# Fitting a minibinder to strand edges and loops

A surface made largely of strands and loops poses an awkward chemical problem. Greasy side chains lie beside polar backbone groups, and a binder that covers the former can strip water from the latter. It has to balance burial against hydrogen bonding.

Here that surface belongs to a BPL/LPL catalytic domain-containing protein from Moraxella atlantae, and the binder has 66 residues. All structures and binding effects are computed rather than measured, so they may be mistaken.

Target sequence: MPTTDICHHHLSETDSTNSQLLAAMLASFGQVDANNQTLLNAAVDWQPQPHHARAYRLTADHQRAGRGQHGRVWQSPLGNLYYSLYIPSEKYADDAVRKTGWTLARPLDGRLSLCVGYQLAQLLAGKGIDTTRHHPAASSLGVKWVNDIGWYIGADFCKLAGILLEPVTAHGNMLGVVMGVGINVAHAPDLPPQVAVDYRAVALADVLAAAQLPPLADLAQAVDGALMQAVAQFNGLYDAQTVPIFCQQFATVDLLLGKRVQVLPTQGDTPPIVGVGQGIDAAGCLQVRLSDCAHHATVTRIWNGRVRVLDAETLTI

Starting binder: MIIKKLKTKKGVELEVESFKDAKYEVYEKDDKIVVYVISADKKYFIQQEFDLNGNLLSKIYMNLGA

Computed backbone of the complex, before any changes:
Amino acid sequence: MPTTDICHHHLSETDSTNSQLLAAMLASFGQVDANNQTLLNAAVDWQPQPHHARAYRLTADHQRAGRGQHGRVWQSPLGNLYYSLYIPSEKYADDAVRKTGWTLARPLDGRLSLCVGYQLAQLLAGKGIDTTRHHPAASSLGVKWVNDIGWYIGADFCKLAGILLEPVTAHGNMLGVVMGVGINVAHAPDLPPQVAVDYRAVALADVLAAAQLPPLADLAQAVDGALMQAVAQFNGLYDAQTVPIFCQQFATVDLLLGKRVQVLPTQGDTPPIVGVGQGIDAAGCLQVRLSDCAHHATVTRIWNGRVRVLDAETLTI
Amino acid sequence: MIIKKLKTKKGVELEVESFKDAKYEVYEKDDKIVVYVISADKKYFIQQEFDLNGNLLSKIYMNLGA
């Protein structure tokens, strides 16, 4: 049985599937995230007991506090996929888990999020999604750098799914990563006003016929396959031959490619960057070609920040 | 770019690339110093490793969330 060291757990309700796995793995190493104050859900039968050397999948019907919303309590609607997977770094993994391929074989970096995004976009595109069903000018399904999946209607981003990776570190060691995936299936969640300015939420039910809507358990199993492919792809990004191939693959789903964008840096005193998306580089940074009247080909590499598309035009790059 | 000046428990002075209102985790190991710089919203991590004299050895940017 190749999956004996991969646990599949499901909860009817939890605070966050990411938070539960993070807390469980830190506790197995003798640490507690006092700032998060996440308590392990007593309803979960953790068998085998949580250990940072093993792989665990956790899904839930409902989340009270979806990750990425610090100091706020949000309700996630029923009928959507709330999925988290912990995998160990290969250095700390037990032998059974190494044989499955559910390990990080190289140091974690932001390209794992891009690999997950690429593989999930490919998976979801294969479901018969018609983004033009109600909006003929809508783009195809793709990835908005770094980790949002959806499509554009003009300059408006429609978010179908999100990815959130959370490192598990202890004593200066990278023990593993929690890979969180949220997919809107039955319902587009209501967004608070401060979020609704950045995107609108959409669901598979908006772009699939009702008979084509996958059961959540089948979708979770398909996500298992996509994440295995993403991990394998990430683990292969260690040489100069594989990285350019990945960048070319990502370009096929890159929603920012050729788009006029504004990048709002994380730091408040840095001015916004405006230019044309040029794809990702070898490190997974967004490349932005700056607009200038002097025909200087200045390309800036962006590793963080909020990205807005400024208009419907797609430029030749 | 924000540079934060830190001093480790053993007295090593570090110049660490950071964010406004970042959280820091500093680990002095036998052969190196590992610093994690974590953005306030936890979306962005910078892993920075230094030798025992405070010279930068490596830096990894991690954009891990939306």
């Amino acid at each position: 049985m190749p999956t004996t060291d991969i646990c599949h757990h499901h909860l009817s309700e939890t605070d966050s599937t990411n938070s539960q796995l993070l807390a469980a793995m830190l506790a197995s190493f003798g640490q507690v995230d006092a700032n998060n104050q996440t308590l392990l859900n007593a309803a979960v039968d953790w068998q085998p007991q949580p250990h940072h050397a093993r792989a665990y999948r956790l899904t839930a019907d409902h989340q009270r506090a979806g990750r990425g919303q610090h100091g706020r309590v949000w309700q996630s609607p029923l009928g959507n996929l709330y999925y988290s997977l912990y995998i160990p770094s290969e250095k700390y993994a037990d032998d059974a888990v190494r044989k499955t391929g559910w390990t990080l074989a190289r140091p974690l970096d932001g390209r794992l999020s891009l690999c997950v995004g690429y593989q999930l976009a490919q998976l979801l595109a294969g479901k018969g999604i018609d983004t033009t069903r109600h909006h003929p000018a809508a783009s195809s399904l793709g990835v908005k750098w770094v980790n949002d999946i959806g499509w554009y209607i003009g300059a408006d981003f429609c978010k179908l799914a999100g990815i959130l990776l959370e490192p598990v570190t202890a004593h200066g060691n990278m023990l593993g990563v929690v890979m969180g995936v949220g997919i809107n299936v039955a319902h587009a969640p209501d967004l608070p006003p401060q979020v609704a300015v950045d995107y609108r939420a959409v669901a598979l039910a908006d772009v699939l016929a009702a008979a084509q809507l996958p059961p959540l358990a089948d979708l979770a199993q398909a996500v298992d396959g996509a994440l295995m492919q993403a991990v394998a792809q990430f683990n292969g990004l260690y040489d100069a031959q594989t990285v350019p191939i990945f960048c070319q693959q990502f370009a096929t789903v890159d929603l920012l490619l050729g788009k006029r964008v504004q990048v709002l840096p994380t730091q408040g005193d840095t001015p916004p960057i405006v230019g044309v998306g040029q794809g990702i580089d070898a490190a997974g940074c967004l490349q932005v070609r700056l607009s200038d009247c002097a025909h200087h080909a200045t390309v800036t590499r962006i590793w963080n920040g909020r990205v807005r598309v400024l208009d419907a035009e797609t430029l030749t790059i | 770019m924000i540079i934060k000046k830190l001093k480790t428990k053993k007295g090593v002075e570090l110049e660490v690339e950071s964010f406004k209102d970042a959280k820091y985790e500093v680990y002095e190991k036998d052969d190196k110093i590992v610093v994690y710089v974590i953005s306030a919203d936890k979306k962005y991590f910078i892993q920075q490793e230094f030798d025992l004299n405070g010279n930068l050895l490596s830096k990894i940017y991690m954009n891990l969330g939306a």

Each candidate is made from the best design so far, called the template. Residues belong to the binder unless identified as the target's.

## The sixth strand

What does Tyr61Ala/Met62Phe do in the sixth strand? Computed binding goes down. Ala61 still touches the target's Trp303, while Phe62 keeps target Leu108 and Asp109 but trades Met174 for Gly110 and Pro167. A rigid ring may fit less well than flexible methionine, though either edit could be responsible.

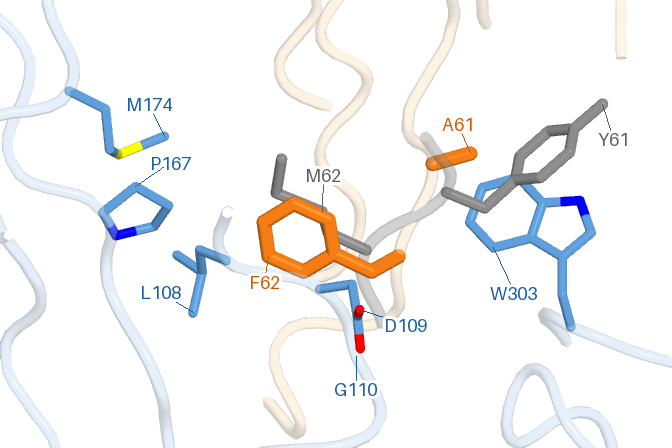
Tyr61Ala/Met62Phe near target Leu108, Asp109 and Trp303, with old side chains gray, new ones orange and target residues blue. In every panel, a dashed line is a polar contact in that particular model; only those that persist from model to model count as bonds in the text.

How does Tyr27His/Tyr61Trp fare? Computed binding drops sharply. The original tyrosines meet separate patches, Tyr27 at target His171 and Gly172, and Tyr61 at target Trp303. The candidate cannot be placed reliably, so the cause stays unclear.

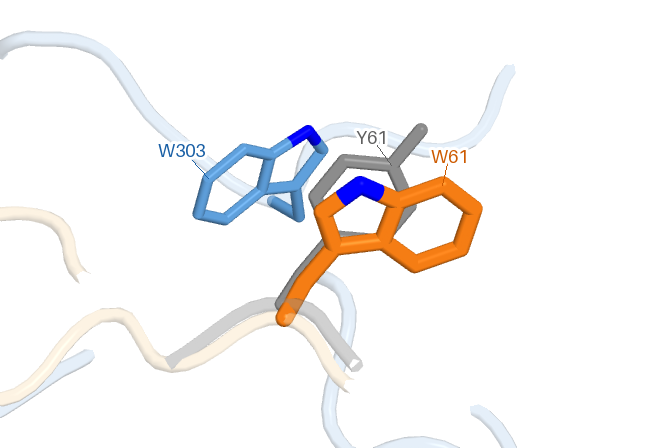
Tyr61Trp beside the target's Trp303.

## Around the target's Gly172 loop

What happens with Lys20Glu/Tyr36Phe? Computed binding goes up, and this becomes the template. Loop residue 20 loses its backbone hydrogen bond to target Gln267. In the fourth strand, Phe36 still lies against target Thr169 and Gly172, without tyrosine's hydrogen bond to the Gly172 backbone. Elsewhere, Phe45 takes over from Met62 at target Met174, and Met1 reaches target Trp303. Perhaps the hydroxyl does not repay the cost of leaving water, but neither edit is tested alone.

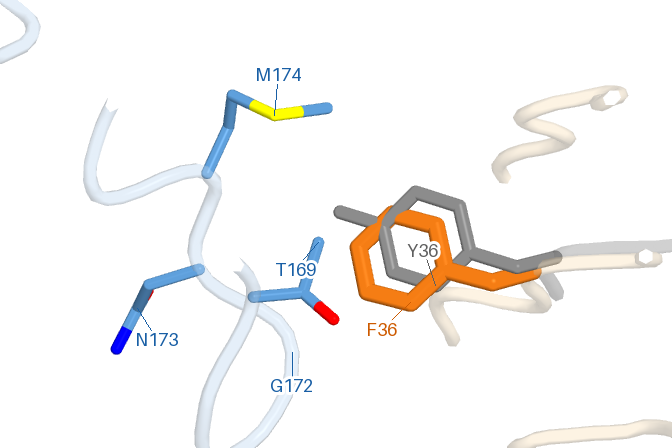
Tyr36Phe near target Thr169 and Gly172.

And if Glu25Met/Phe36Tyr puts the hydroxyl back? This sends computed binding down. Tyr36 recovers its bond to target Gly172, but the third strand loses Glu25's hydrogen bond to target Thr169. Methionine only grazes that residue and target Asp33 and Asn35, apparently offering little in exchange.

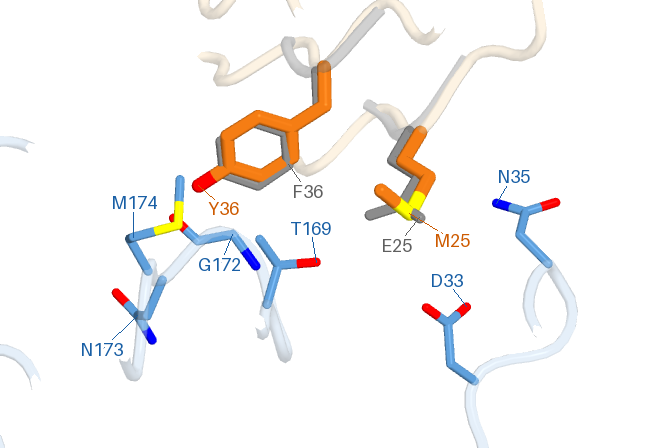
Glu25Met/Phe36Tyr among target Asp33, Asn35, Thr169 and Gly172.

What comes of Lys29Arg/Phe36Ser? A large fall in computed binding follows, with no dependable model of the complex. In the template, loop residue Lys29 hydrogen-bonds to the target's Asn173 and the backbone of its Gly172. Arginine keeps the charge but changes the geometry, while serine removes the ring that covers the same loop. Either could matter.

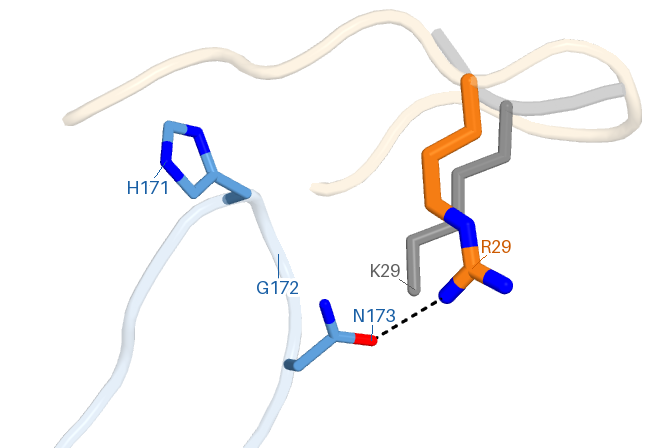
Lys29Arg beside target His171, Gly172 and Asn173.

Where does Phe36Tyr/Asn63Gln lead? Computed binding goes down, even though Tyr36 again bonds to target Gly172. In the sixth strand, Gln63 stays against target Val146 but loses asparagine's hydrogen bond to the backbone of target Trp303. The extra methylene may carry the amide out of position.

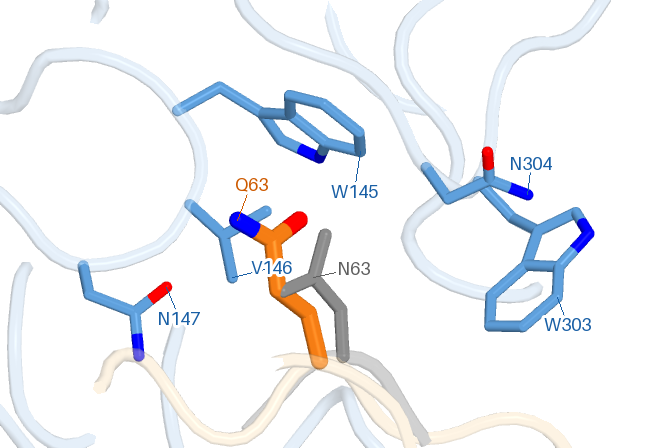
Asn63Gln near target Val146 and Trp303.

## The fifth strand and the tail

What is the effect of Phe19Leu/Tyr44Ala? It lowers computed binding. Both new residues still meet target Trp303. In the fifth strand, however, alanine cannot reach target Thr266 and Asn304 or replace tyrosine's hydrogen bond to the backbone of target Gly305. That lost reach is a plausible cause, although contacts also shift elsewhere.

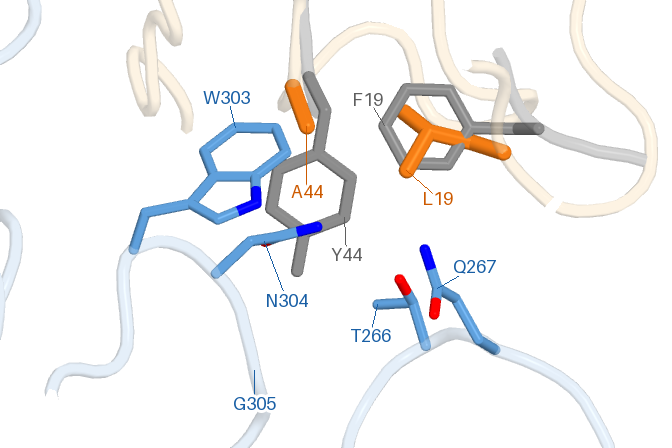
Phe19Leu/Tyr44Ala with target Thr266, Trp303, Asn304 and Gly305.

How about Lys29Tyr/Leu64His? Computed binding falls steeply, and the binder's position becomes uncertain. The template's Leu64, in the C-terminal tail, rests against target Leu165 and Pro167 and pairs its backbone with that leucine's. Histidine may be too polar for this spot, and Lys29's amine disappears at the same time.

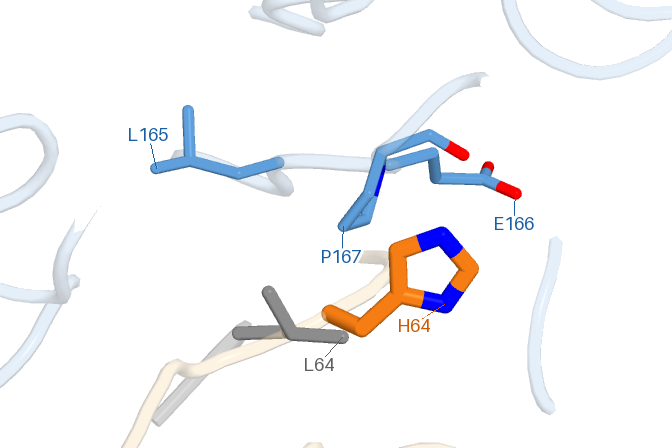
Leu64His laid onto the template's pose, near target Leu165 and Pro167.

What if the tail receives Leu64Asn/Gly65Leu? Computed binding goes far down. Asn64 keeps the backbone pairing and adds a hydrogen bond to target Ser113, while Leu65 takes over the contact with target Leu165 and Pro167. These contacts do not explain so large a loss, though giving up glycine's flexibility might contribute.

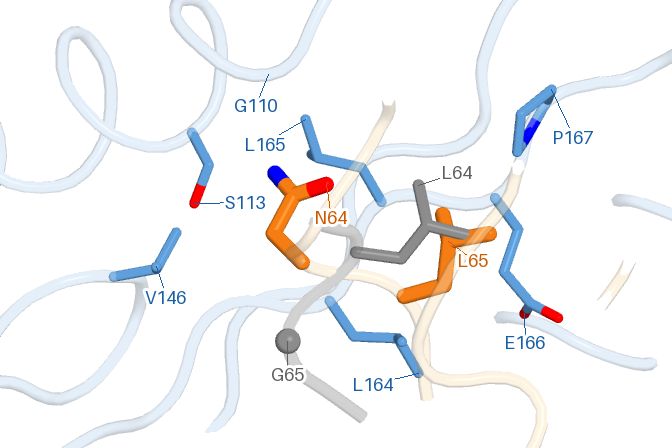
Leu64Asn/Gly65Leu beside target Ser113, Leu165 and Pro167.

Which way does Phe19Leu/Phe45Gln move computed binding? It goes down. Leu19 preserves its loop's contact with target Trp303, although Met1 loses its own. In the fifth strand, Phe45 covers target Pro167 and Met174, whereas glutamine only brushes Pro167 and Trp303. A polar amide probably makes a poor cover for that greasy patch.

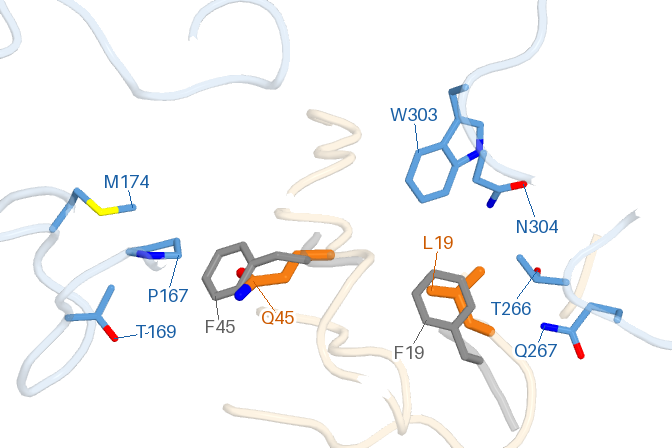
Phe19Leu/Phe45Gln with target Pro167, Met174 and Trp303.

What does Val34Tyr/Tyr44Glu bring? Computed binding declines heavily, and no trustworthy placement emerges. Val34, in the fourth strand, sits against target Gly172, where tyrosine may be too bulky. Glutamate also puts a charge where Tyr44's ring meets target Trp303, which could be costly to bury.

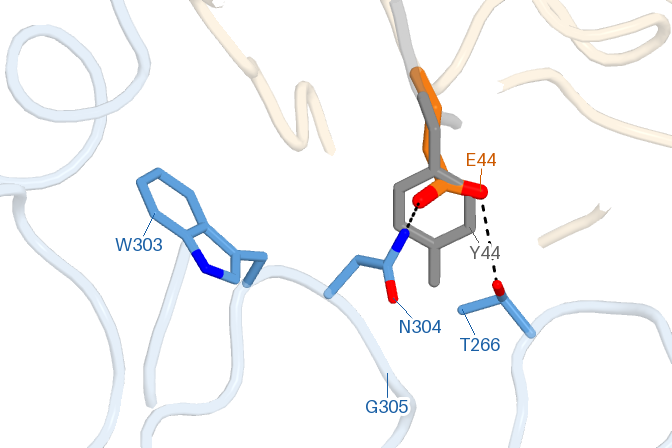
Tyr44Glu near target Thr266, Trp303, Asn304 and Gly305.

## The Lys29 loop and the C-terminal end

How does the template respond to Lys29Phe/Phe36Leu? Its computed binding goes down a long way. Phe29 makes no lasting contact in place of lysine's hydrogen bonds, and Leu36 merely skims target Thr169. Tyr44 also loses its bond to target Gly305, and Phe45 leaves target Met174, suggesting that the disturbance spreads across the sheet.

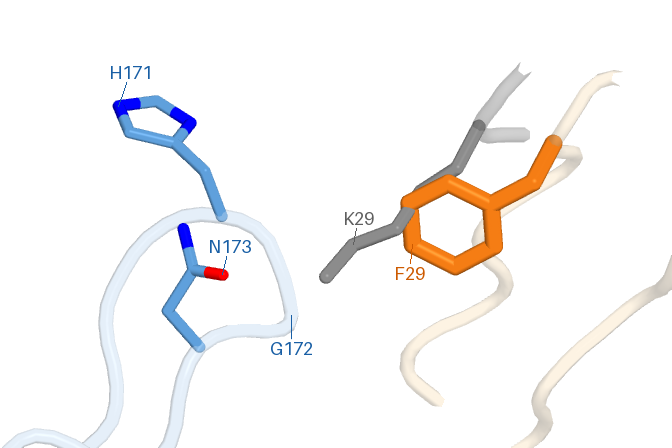
Lys29Phe beside target His171, Gly172 and Asn173.

And Lys29Tyr/Gly65Val? Computed binding plunges, leaving the arrangement of the complex in doubt. Gly65 makes only glancing contact with target Asn147, Ile163 and Leu164 in the template. Branched valine might restrict the tail, but replacing Lys29 could equally account for the result.

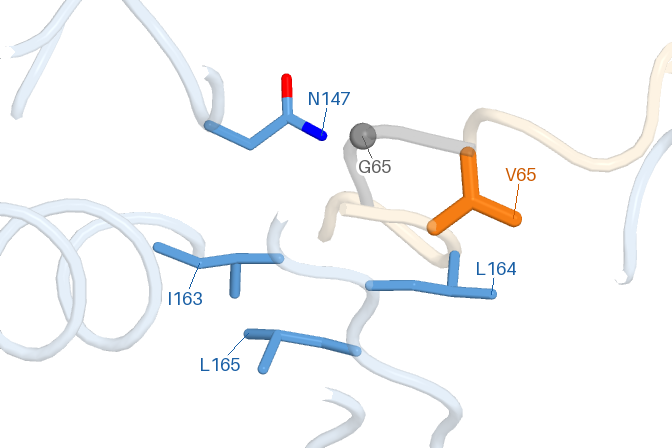
Gly65Val laid onto the template's pose, near target Asn147, Ile163 and Leu164.

What follows from Tyr61Pro/Ala66Ser? Computed binding rises, and both edits join the template. Proline keeps the contact with target Trp303, so that contact needs no aromatic ring at position 61. Where Ala66 hardly reaches target Asn147 and Leu164, Ser66 hydrogen-bonds to target Asp148 and Lys159 and pairs its backbone with target Ile163. Asn63 gains a backbone hydrogen bond to target Ser113, and Lys23 meets target Asn35. Serine may secure the tail while proline stiffens the approach to it, but their shares cannot be separated.

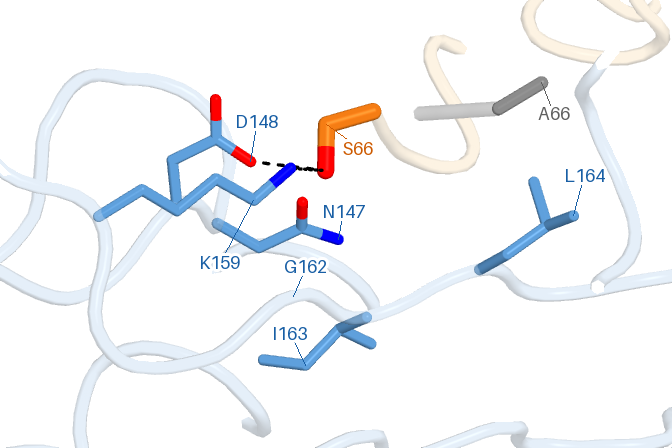
Ala66Ser among target Asp148, Lys159 and Ile163.

What about Val34Ile/Ile60Val? Computed binding stays about level, so the template is kept. Val60 touches target Asp109 as isoleucine does. Ile34 has less contact with target Gly172 than valine has, and Lys29 lets go of that glycine, which suggests some tolerance there.

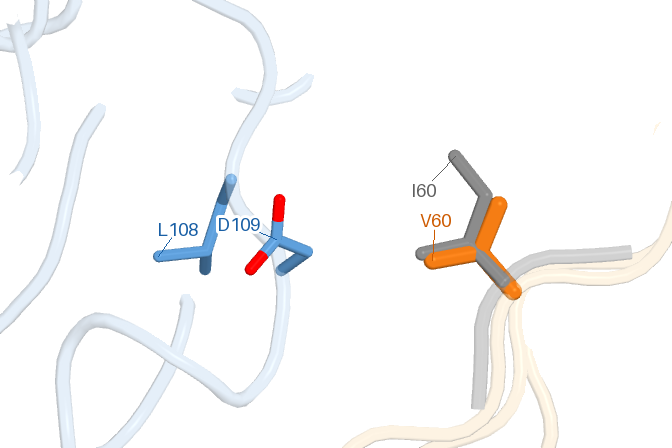
Ile60Val beside target Leu108 and Asp109.

## The whole interface

The best design carries Lys20Glu/Tyr36Phe/Tyr61Pro/Ala66Ser. Its computed binding is far above the starting binder's, and its interface is predicted with confidence.

Final binder: MIIKKLKTKKGVELEVESFEDAKYEVYEKDDKIVVFVISADKKYFIQQEFDLNGNLLSKIPMNLGS

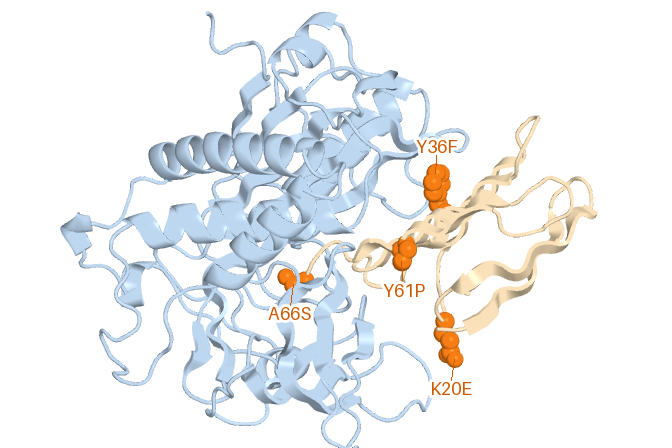
The final complex, with the target pale blue, the binder pale orange and side chains that differ from the start as orange spheres.

The predictions favor nonpolar cover over several patches: Phe36 against the target's Thr169 and Gly172, Phe45 over its Pro167 and Met174, and Leu64 beside its Leu165. Tyr44 supplies both a ring for target Trp303 and a hydroxyl for the nearby backbone. Position 61 accepts proline, and positions 34 and 60 tolerate a joint exchange of valine and isoleucine.

Around these patches, the predictions favor polar side chains of suitable reach: Glu25 for target Thr169, Lys29 for target Asn173, Asn63 for the backbone of target Trp303, and Ser66 for target Asp148 and Lys159.

Because the edits come in pairs, advice on any single position is an inference. Still, the predictions argue against replacing Lys29, removing the rings at 36, 44 or 45, making position 64 polar, or enlarging Gly65. They also caution against valuing a hydrogen bond for its own sake, since Tyr36 makes one that the preferred designs with Phe36 do without.